# Editing a minibinder against a Holliday junction endonuclease

Our target was a bacterial Holliday junction endonuclease, an enzyme that cuts four-way DNA junctions. The site we will look at was mostly helical, with a strand and some loops alongside, and it mixed hydrophobic side chains with charged ones.

Here is the target sequence: MTRRRVVKHYLGIDPGKNGGLCVVDSNGTALECTRMPDGTARIIDWLLHARERYPNLVMIAELAQAMPKQGVTSTFRYARHFATFEVAAILLRTPYVEVRPAVWKKAMGLNQKKTDSIAACRRLFPTVELIPKGCRTEHDGIAEALLIAEWGRRKNL

And here is the starting design, a 65-residue minibinder: ERRRVFSPSEREDLNELLRAIEGRGPWSEIERVMERIIDRLYKNSPARREVYLEPMRAFVRHRRR

Structure prediction before any mutation:
Amino acid sequence: MTRRRVVKHYLGIDPGKNGGLCVVDSNGTALECTRMPDGTARIIDWLLHARERYPNLVMIAELAQAMPKQGVTSTFRYARHFATFEVAAILLRTPYVEVRPAVWKKAMGLNQKKTDSIAACRRLFPTVELIPKGCRTEHDGIAEALLIAEWGRRKNL
Amino acid sequence: ERRRVFSPSEREDLNELLRAIEGRGPWSEIERVMERIIDRLYKNSPARREVYLEPMRAFVRHRRR
């Protein structure tokens, strides 16, 4: 007896103030892309609303490398920003996967430069707007978040 | 890649925190439960404790609204 097919949604997360959040459905359609909301409270609010809008959501976050102790303030701020997504996944009981940049970039056929993410998104998601409202250029964080979400979809996470 | 899988004791801790928030007990009581949960989740990573407390406090404050 076949069980009913579960429709999944994939949230790609490029952590950091200049990062992004993108949701791709199980068919590969980008449903929402945004730059990182400003501050922990707004990130949490966004995640709560996303969880209501997108059934069976899977969160995929780019895993930050271990940081040297230089610039203690920036290291702590970045780590706390990344921790917001892990805490949210814990408390909302949402599936949560971490992926190193090299892993998803290799799987998505990217060169090592961040500008290649924008080119890949234009090929794979030609109708997606990569220029945030009020900006003049494509946003790298949105492009990376979109590819991370697509990577998760291709991995059937 | 790494999938987060919660143990039975970790799931029980999270249920306790959610019940404390829903019961709307005093903030000091909720903070005590939060700190205990973080200590258990990251017992092998004490350096991460302070990093995770602020996001968890922000989440609880948002949920109580």
């Amino acid at each position: 007896m076949t069980r009913r097919r579960v429709v999944k949604h994939y949230l790609g997360i490029d952590p950091g103030k200049n990062g992004g959040l993108c949701v791709v459905d199980s068919n590969g359609t980008a449903l929402e892309c945004t730059r990182m909301p400003d501050g922990t409270a707004r990130i949490i609010d966004w995640l709560l609303h996303a969880r209501e809008r997108y059934p069976n959501l899977v969160m995929i976050a780019e895993l930050a490398q271990a940081m040297p102790k230089q610039g203690v303030t920036s290291t702590f701020r970045y780590a706390r920003h990344f921790a917001t997504f892990e805490v949210a996944a814990i408390l909302l009981r949402t599936p949560y996967v971490e992926v190193r940049p090299a892993v998803w970039k290799k799987a998505m056929g990217l060169n090592q430069k961040k500008t290649d993410s924008i080119a890949a998104c234009r090929r794979l998601f030609p109708t997606v707007e990569l220029i945030p409202k009020g900006c003049r250029t494509e946003h790298d964080g949105i492009a990376e978040a979109l590819l991370i979400a697509e990577w998760g979809r291709r991995k059937n996470l | 890649e790494r999938r987060r899988v919660f143990s039975p004791s970790e799931r029980e801790d999270l249920n306790e925190l959610l019940r404390a928030i829903e019961g709307r007990g005093p903030w000091s009581e909720i903070e005590r439960v939060m700190e205990r949960i973080i200590d258990r989740l990251y017992k092998n990573s004490p350096a991460r404790r302070e990093v995770y407390l602020e996001p968890m406090r922000a989440f609880v404050r948002h949920r109580r609204r």

Every structure and effect you will hear about was computed by a model, not measured. A script chose the edits, making each on the best design so far, which I'll call the running best.

## Design 1: H62F

We began in the binder's third helix, with histidine changed to phenylalanine. In the H62F variant, the predicted bond with the target was about as strong as in the running best. The model could not place the starting binder on the target with any certainty, and a more hydrophobic ring did not change that. There were no reliable contacts to compare, and the starting design stayed.

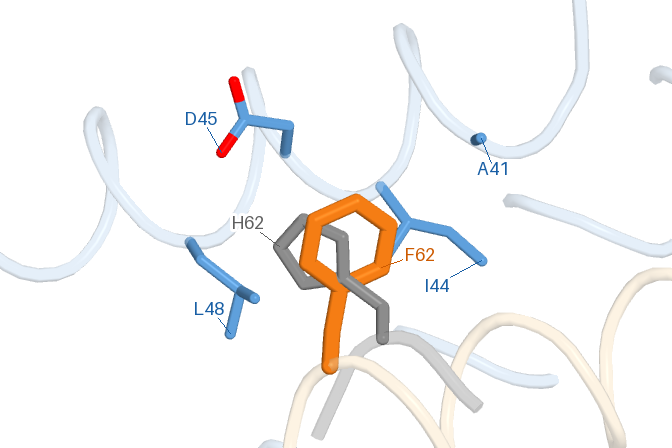
The H62F edit with target A41, I44, D45 and L48, showing the old side chain in gray, the new one in orange and target residues in blue. The close-ups each come from a single predicted structure, whose polar contacts are dashed; the text counts only contacts that most of the models share.

## Design 2: R48E

Next came a charge reversal in the same helix. According to the prediction, the R48E variant bound the target much as the running best did. With either arginine or glutamate, the binder's placement remained uncertain, so we learned little about which charge suited this position. The edit was not kept.

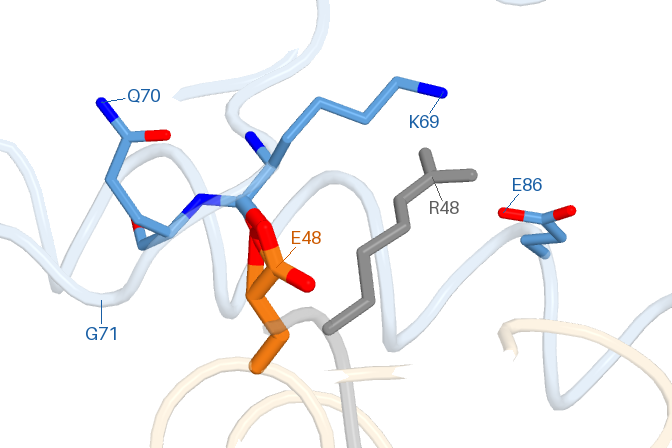
The R48E edit with target K69, Q70, G71 and E86.

## Design 3: Y52E

Still in the third helix, a tyrosine became glutamate. Under Y52E, predicted affinity for the target went down. An aromatic ring had given way to a smaller, charged group, but neither version docked convincingly, so contacts could not explain the drop. The tyrosine stayed.

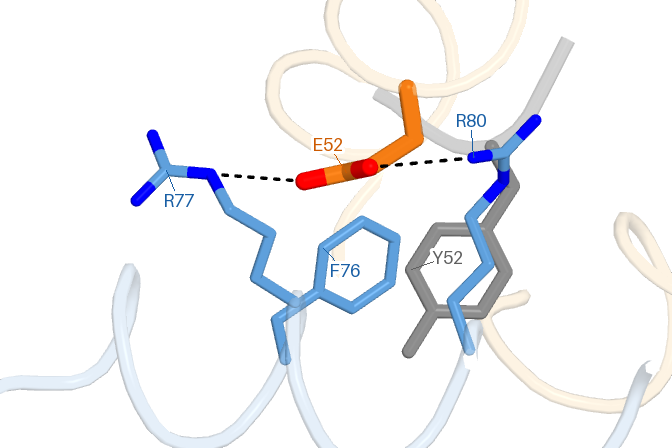
The Y52E edit, with the old binder laid onto the new pose beside target F76, R77 and R80.

## Design 4: P55A

About a turn further along, proline became alanine. Per the model, P55A probably enhanced recognition of the target, and by a large margin. The binder now took up a well-defined position, with its A55 resting against target A83 and V87.

Why might so small a change matter? Proline lacks the backbone hydrogen that a helix uses for hydrogen bonding, and it often introduces a kink. Alanine favors a regular helix. The edit may therefore have steadied the third helix while offering a small nonpolar group to a nonpolar surface. P55A was carried forward.

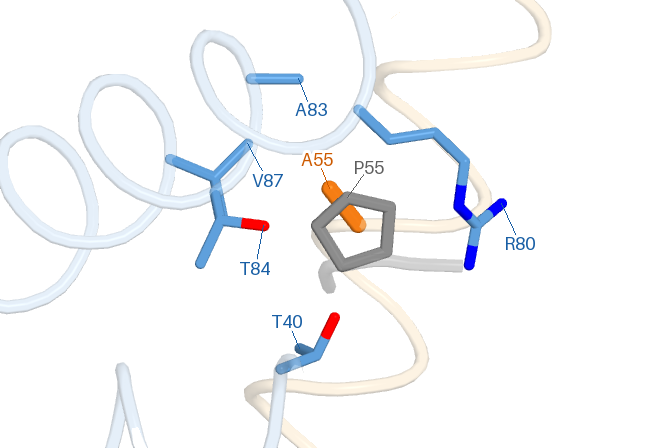
The P55A edit with target T40, R80, A83, T84 and V87.

## Design 5: E54G

The neighboring glutamate was then changed to glycine. When E54G was evaluated, this binder was predicted to bind more strongly than the running best. Neither residue made a consistent contact with the target in this comparison, but elsewhere binder F59 gained packing against target V87.

Glycine usually costs a helix some stability, so you might have guessed otherwise. Perhaps removing the side chain let the helix settle differently, though the contacts did not establish that. The running best now held P55A and E54G.

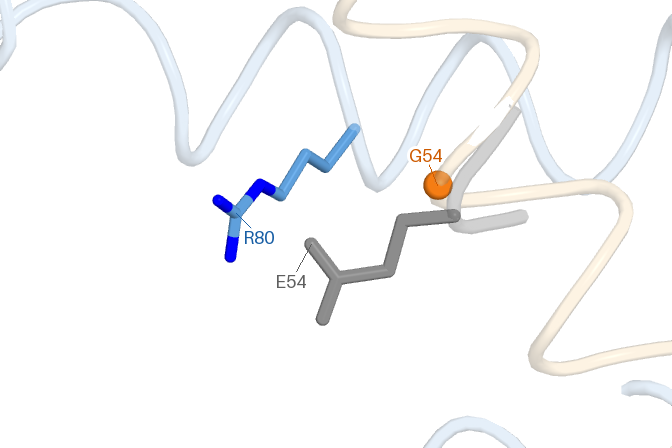
The E54G edit with target R80.

## Design 6: V51I

Here a valine in the third helix grew by one carbon. It seemed from the model that the V51I variant bound the target about as strongly as the running best. Valine already lay against target F76, A79 and R80. Isoleucine kept those neighbors and also reached target P68. Apparently there was room for it, but an added contact did not amount to a predicted gain, and valine stayed.

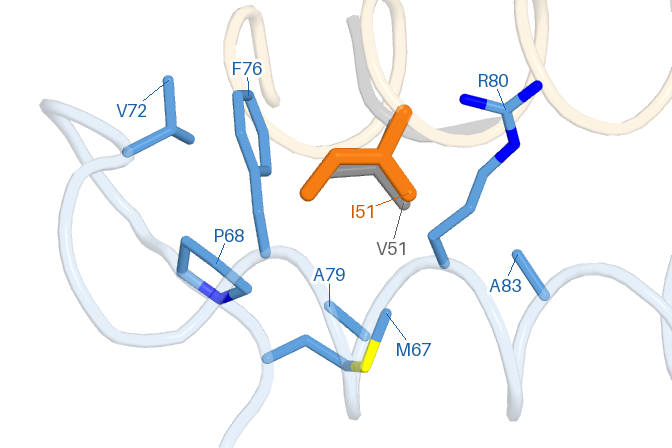
The V51I edit with target residues including P68, F76, A79 and R80.

## Design 7: F59N

Further along that helix, phenylalanine became asparagine. In the F59N variant, the modelled bond with the target was far weaker than in the running best. The ring had sat among target I44, V87, A88, L91 and L92, an entirely hydrophobic patch. With asparagine, the binder no longer had a dependable placement. A short polar amide would be expected to cover such a patch poorly and to find no side-chain partners there for hydrogen bonding. The edit was dropped.

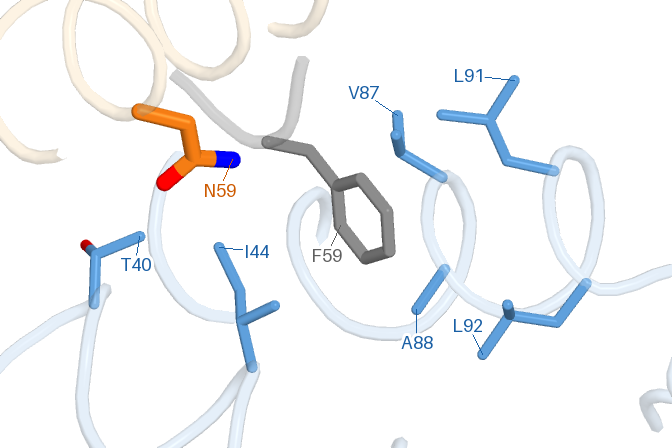
The F59N variant laid onto the earlier design's pose, with target I44, V87, A88, L91 and L92.

## Design 8: N15Q

Now let's move to the binder's first helix, where asparagine became glutamine. According to the prediction, the N15Q variant bound the target worse than the running best. Asparagine had made a hydrogen bond to target R93, whereas glutamine only grazed that residue. Both carry the same amide, so the likely difference was reach: one more carbon could have put the group out of position. Asparagine stayed.

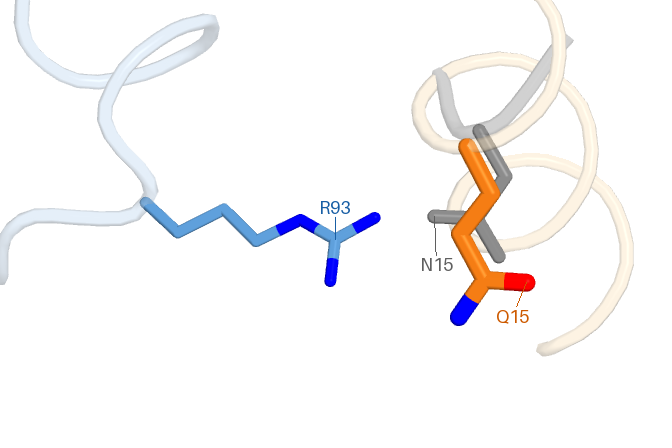
The N15Q edit with target R93.

## Design 9: F6A

In the loop before the first helix, phenylalanine became alanine. Under F6A, computed affinity for the target went down sharply. The ring had leaned on target I90, and alanine made no lasting contact at all. Packing also disappeared between binder A47 and target K69, and between binder F59 and target V87. That spread of losses suggested that the loop's ring helped seat the binder as a whole. It was retained.

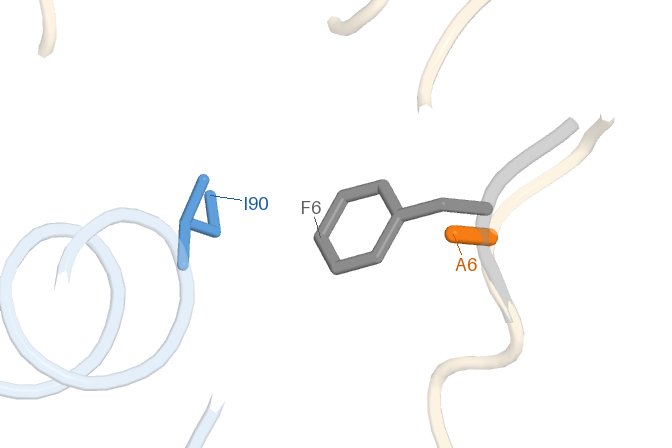
The F6A edit with target I90.

## Design 10: R11F

Back in the first helix, arginine became phenylalanine. Per the model, R11F probably impaired recognition of the target. The binder's arginine had only brushed target R93, while the new ring packed against it. Aromatic rings can pair well with arginine, so these contacts did not explain the result. Closer contact alone was no guarantee of a better design, and the edit was set aside.

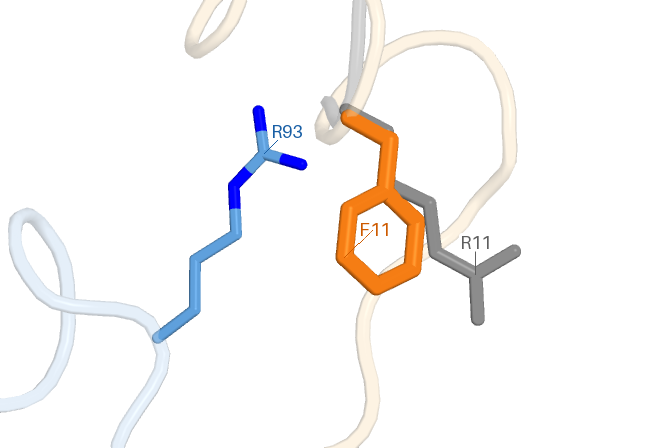
The R11F edit with target R93.

## Design 11: Y52W

We returned to position 52 in the third helix, this time with tryptophan. On evaluation, the Y52W binder was predicted to bind far more weakly than the running best. The tyrosine had packed against target M67, A83 and E86, and made a hydrogen bond to E86. With tryptophan, the model could no longer settle on an arrangement for the complex. The larger ring system may not have fitted, and it lacked tyrosine's hydroxyl. Tyrosine stayed.

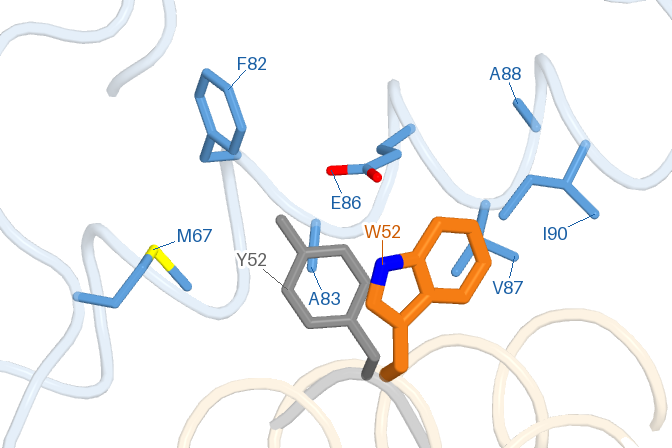
The Y52W variant laid onto the earlier design's pose, with target residues including M67, A83 and E86.

## Design 12: R63E

Near the end of the third helix, arginine became glutamate. The prediction suggested that the R63E variant bound the target less strongly than the running best. Arginine had made glancing contact with target L91 and L92, and glutamate just skimmed target L48. Meanwhile, binder F59 lost its packing against target V87. One reading is that a change at the rim disturbed the hydrophobic contact a turn away. The edit was not kept.

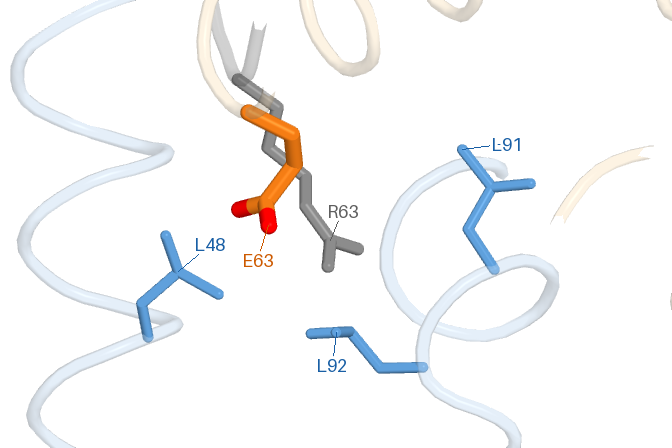
The R63E edit with target L48, L91 and L92.

## Design 13: F59L

Position 59 of the third helix next received leucine. In the F59L variant, the predicted bond with the target was far weaker than in the running best. Where phenylalanine had engaged target I44, V87, A88, L91 and L92, leucine left the binder without a trustworthy placement.

Put this beside the asparagine result. Leucine is hydrophobic, so polarity alone could not account for both losses. The patch seemed to need the size or flat shape of the ring as well. Phenylalanine stayed.

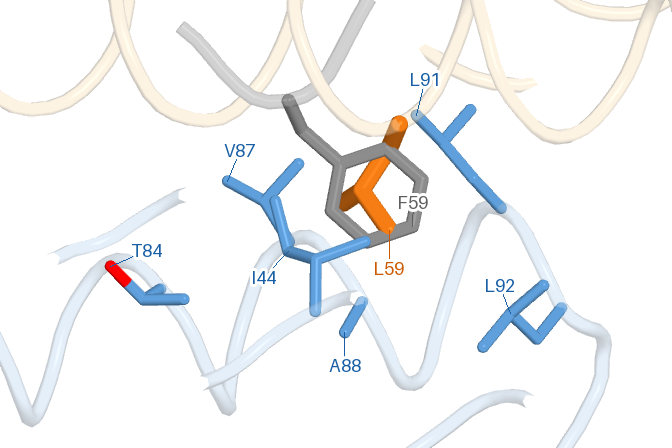
The F59L edit with target I44, T84, V87, A88, L91 and L92.

## Design 14: L14I

In the first helix, leucine was exchanged for its isomer, isoleucine. According to the prediction, the L14I variant bound the target better than the running best. Leucine had contacted target I90, L91 and R93. Isoleucine kept only I90, while at the binder's N-terminus, E1 gained packing against target V97.

Isoleucine branches closer to the backbone, and that shape may have let the binder sit a little differently, although the local contacts alone did not explain the gain. L14I joined P55A and E54G in the running best.

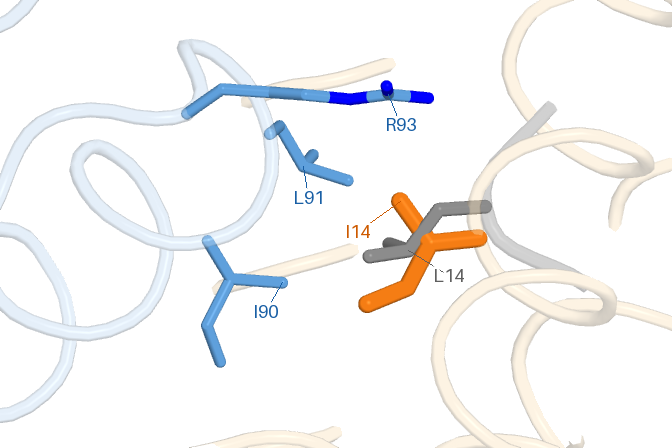
The L14I edit with target I90, L91 and R93.

## Design 15: R4L

In the binder's short N-terminal strand, arginine became leucine. Under R4L, predicted affinity for the target went up. Arginine had formed a salt bridge with target E86. Leucine gave that up, packed against target E86 and Y96, and made a backbone-to-backbone hydrogen bond with Y96.

Target Y96 lay in a strand too, so the gain plausibly came from better pairing between the strands, supported by side-chain packing. A salt bridge can be worth less than it looks, because both charges must shed water to form it. R4L was carried forward.

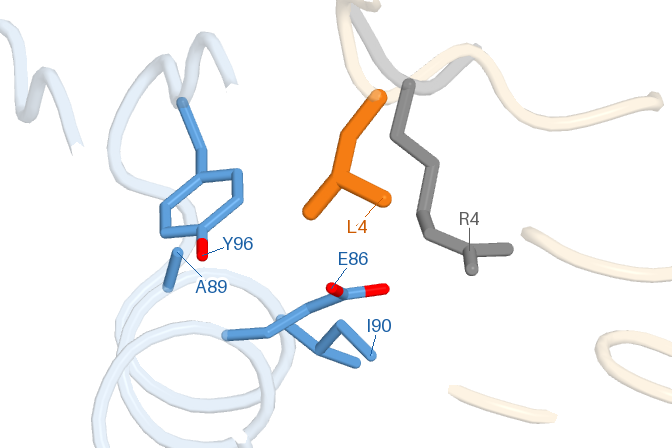
The R4L edit with target E86, A89, I90 and Y96.

## Design 16: Y52W

Tryptophan was tried at position 52 again, now with L14I and R4L in place. Per the model, Y52W probably impaired recognition of the target, and severely. Tyrosine had still been lying against target M67, A83 and E86, with its hydrogen bond to E86, and replacing it again left the docking unresolved. The gains elsewhere had evidently not made this position any more tolerant of tryptophan. The edit was dropped.

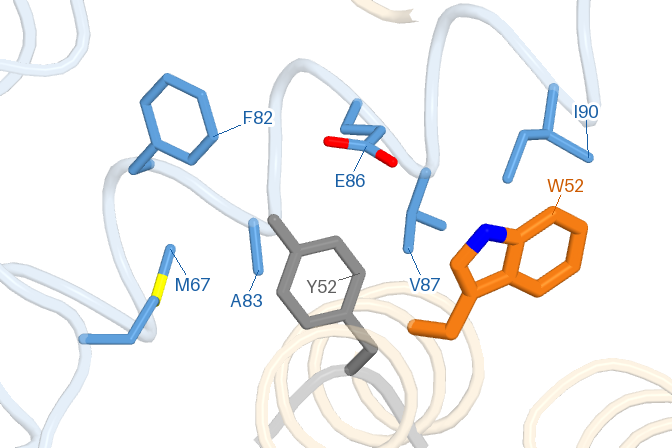
The Y52W variant laid onto the earlier design's pose, with target M67, F82, A83, E86, V87 and I90.

## Design 17: H62F

The third-helix edit from our first design also came around again. Evaluated on this background, the H62F binder was predicted to bind about as strongly as the running best. This time we had contacts to read. Histidine rested on target A41, I44 and D45 and made a hydrogen bond to D45. Phenylalanine kept the packing, lost the hydrogen bond and reached target L48, while binder Y52 picked up target F82. The added packing may have roughly offset the lost bond. Histidine stayed.

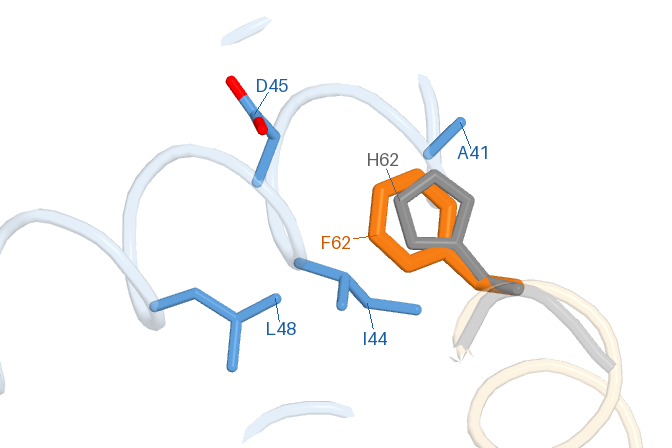
The H62F edit with target A41, I44, D45 and L48.

## Design 18: Y52L

Here the tyrosine at position 52 became leucine. It seemed from the model that the Y52L variant bound the target less strongly than the running best. Leucine still met target A83 and E86, but lost target M67 and the hydrogen bond to E86.

Other contacts shifted as well. Binder R48 left target M67 and formed a salt bridge with target E86, binder M56 gained target I90, and binder F59 gained target L48. Binder E1 lost target V99 and W151. The interface apparently accommodated leucine more easily than tryptophan, without making up for what tyrosine had supplied. The edit was not kept.

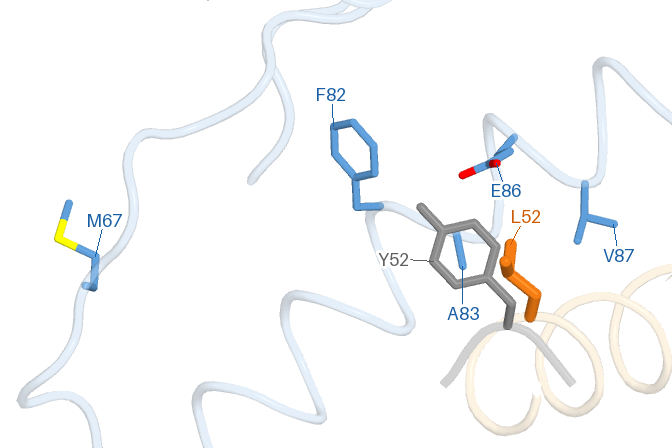
The Y52L edit with target M67, F82, A83, E86 and V87.

## The final design: R4L, L14I, E54G and P55A

The best design overall was design 15, which combined these four edits. It was predicted to bind far better than the start, and the model was confident of its interface.

Here is its sequence: ERRLVFSPSEREDINELLRAIEGRGPWSEIERVMERIIDRLYKNSPARREVYLGAMRAFVRHRRR

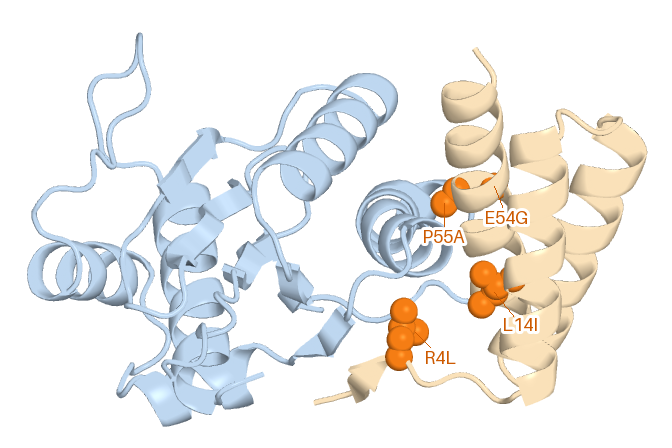
The whole final complex, with the target in pale blue, the binder in pale orange and the side chains that differ from the start as orange spheres.

So what did this target want from a binder? The predictions favored a third helix laid along the target's helical face, anchored by two aromatic residues. Binder position 59 called for phenylalanine on the hydrophobic patch around target V87 and L91. Position 52 called for tyrosine, combining packing with a hydrogen bond to target E86. Between them, alanine was favored over proline at 55 and glycine over glutamate at 54, whose backbone made a hydrogen bond to target R80 in the final complex. Position 51 accepted valine or isoleucine, and 62 accepted histidine or phenylalanine.

Beyond that helix, the predictions favored binder F6 and I14 against target I90, the short amide of binder N15 at target R93, and leucine at position 4, in a strand whose backbone paired with target Y96 and E98.

What they argued against was proline at binder position 55, any of the tested replacements at 52 or 59, and trimming the ring at 6 to alanine. They also disfavored glutamine at 15, phenylalanine at 11 and glutamate at 63. On this surface, the predictions appeared to reward side chains of a particular size and shape more than they rewarded added contact.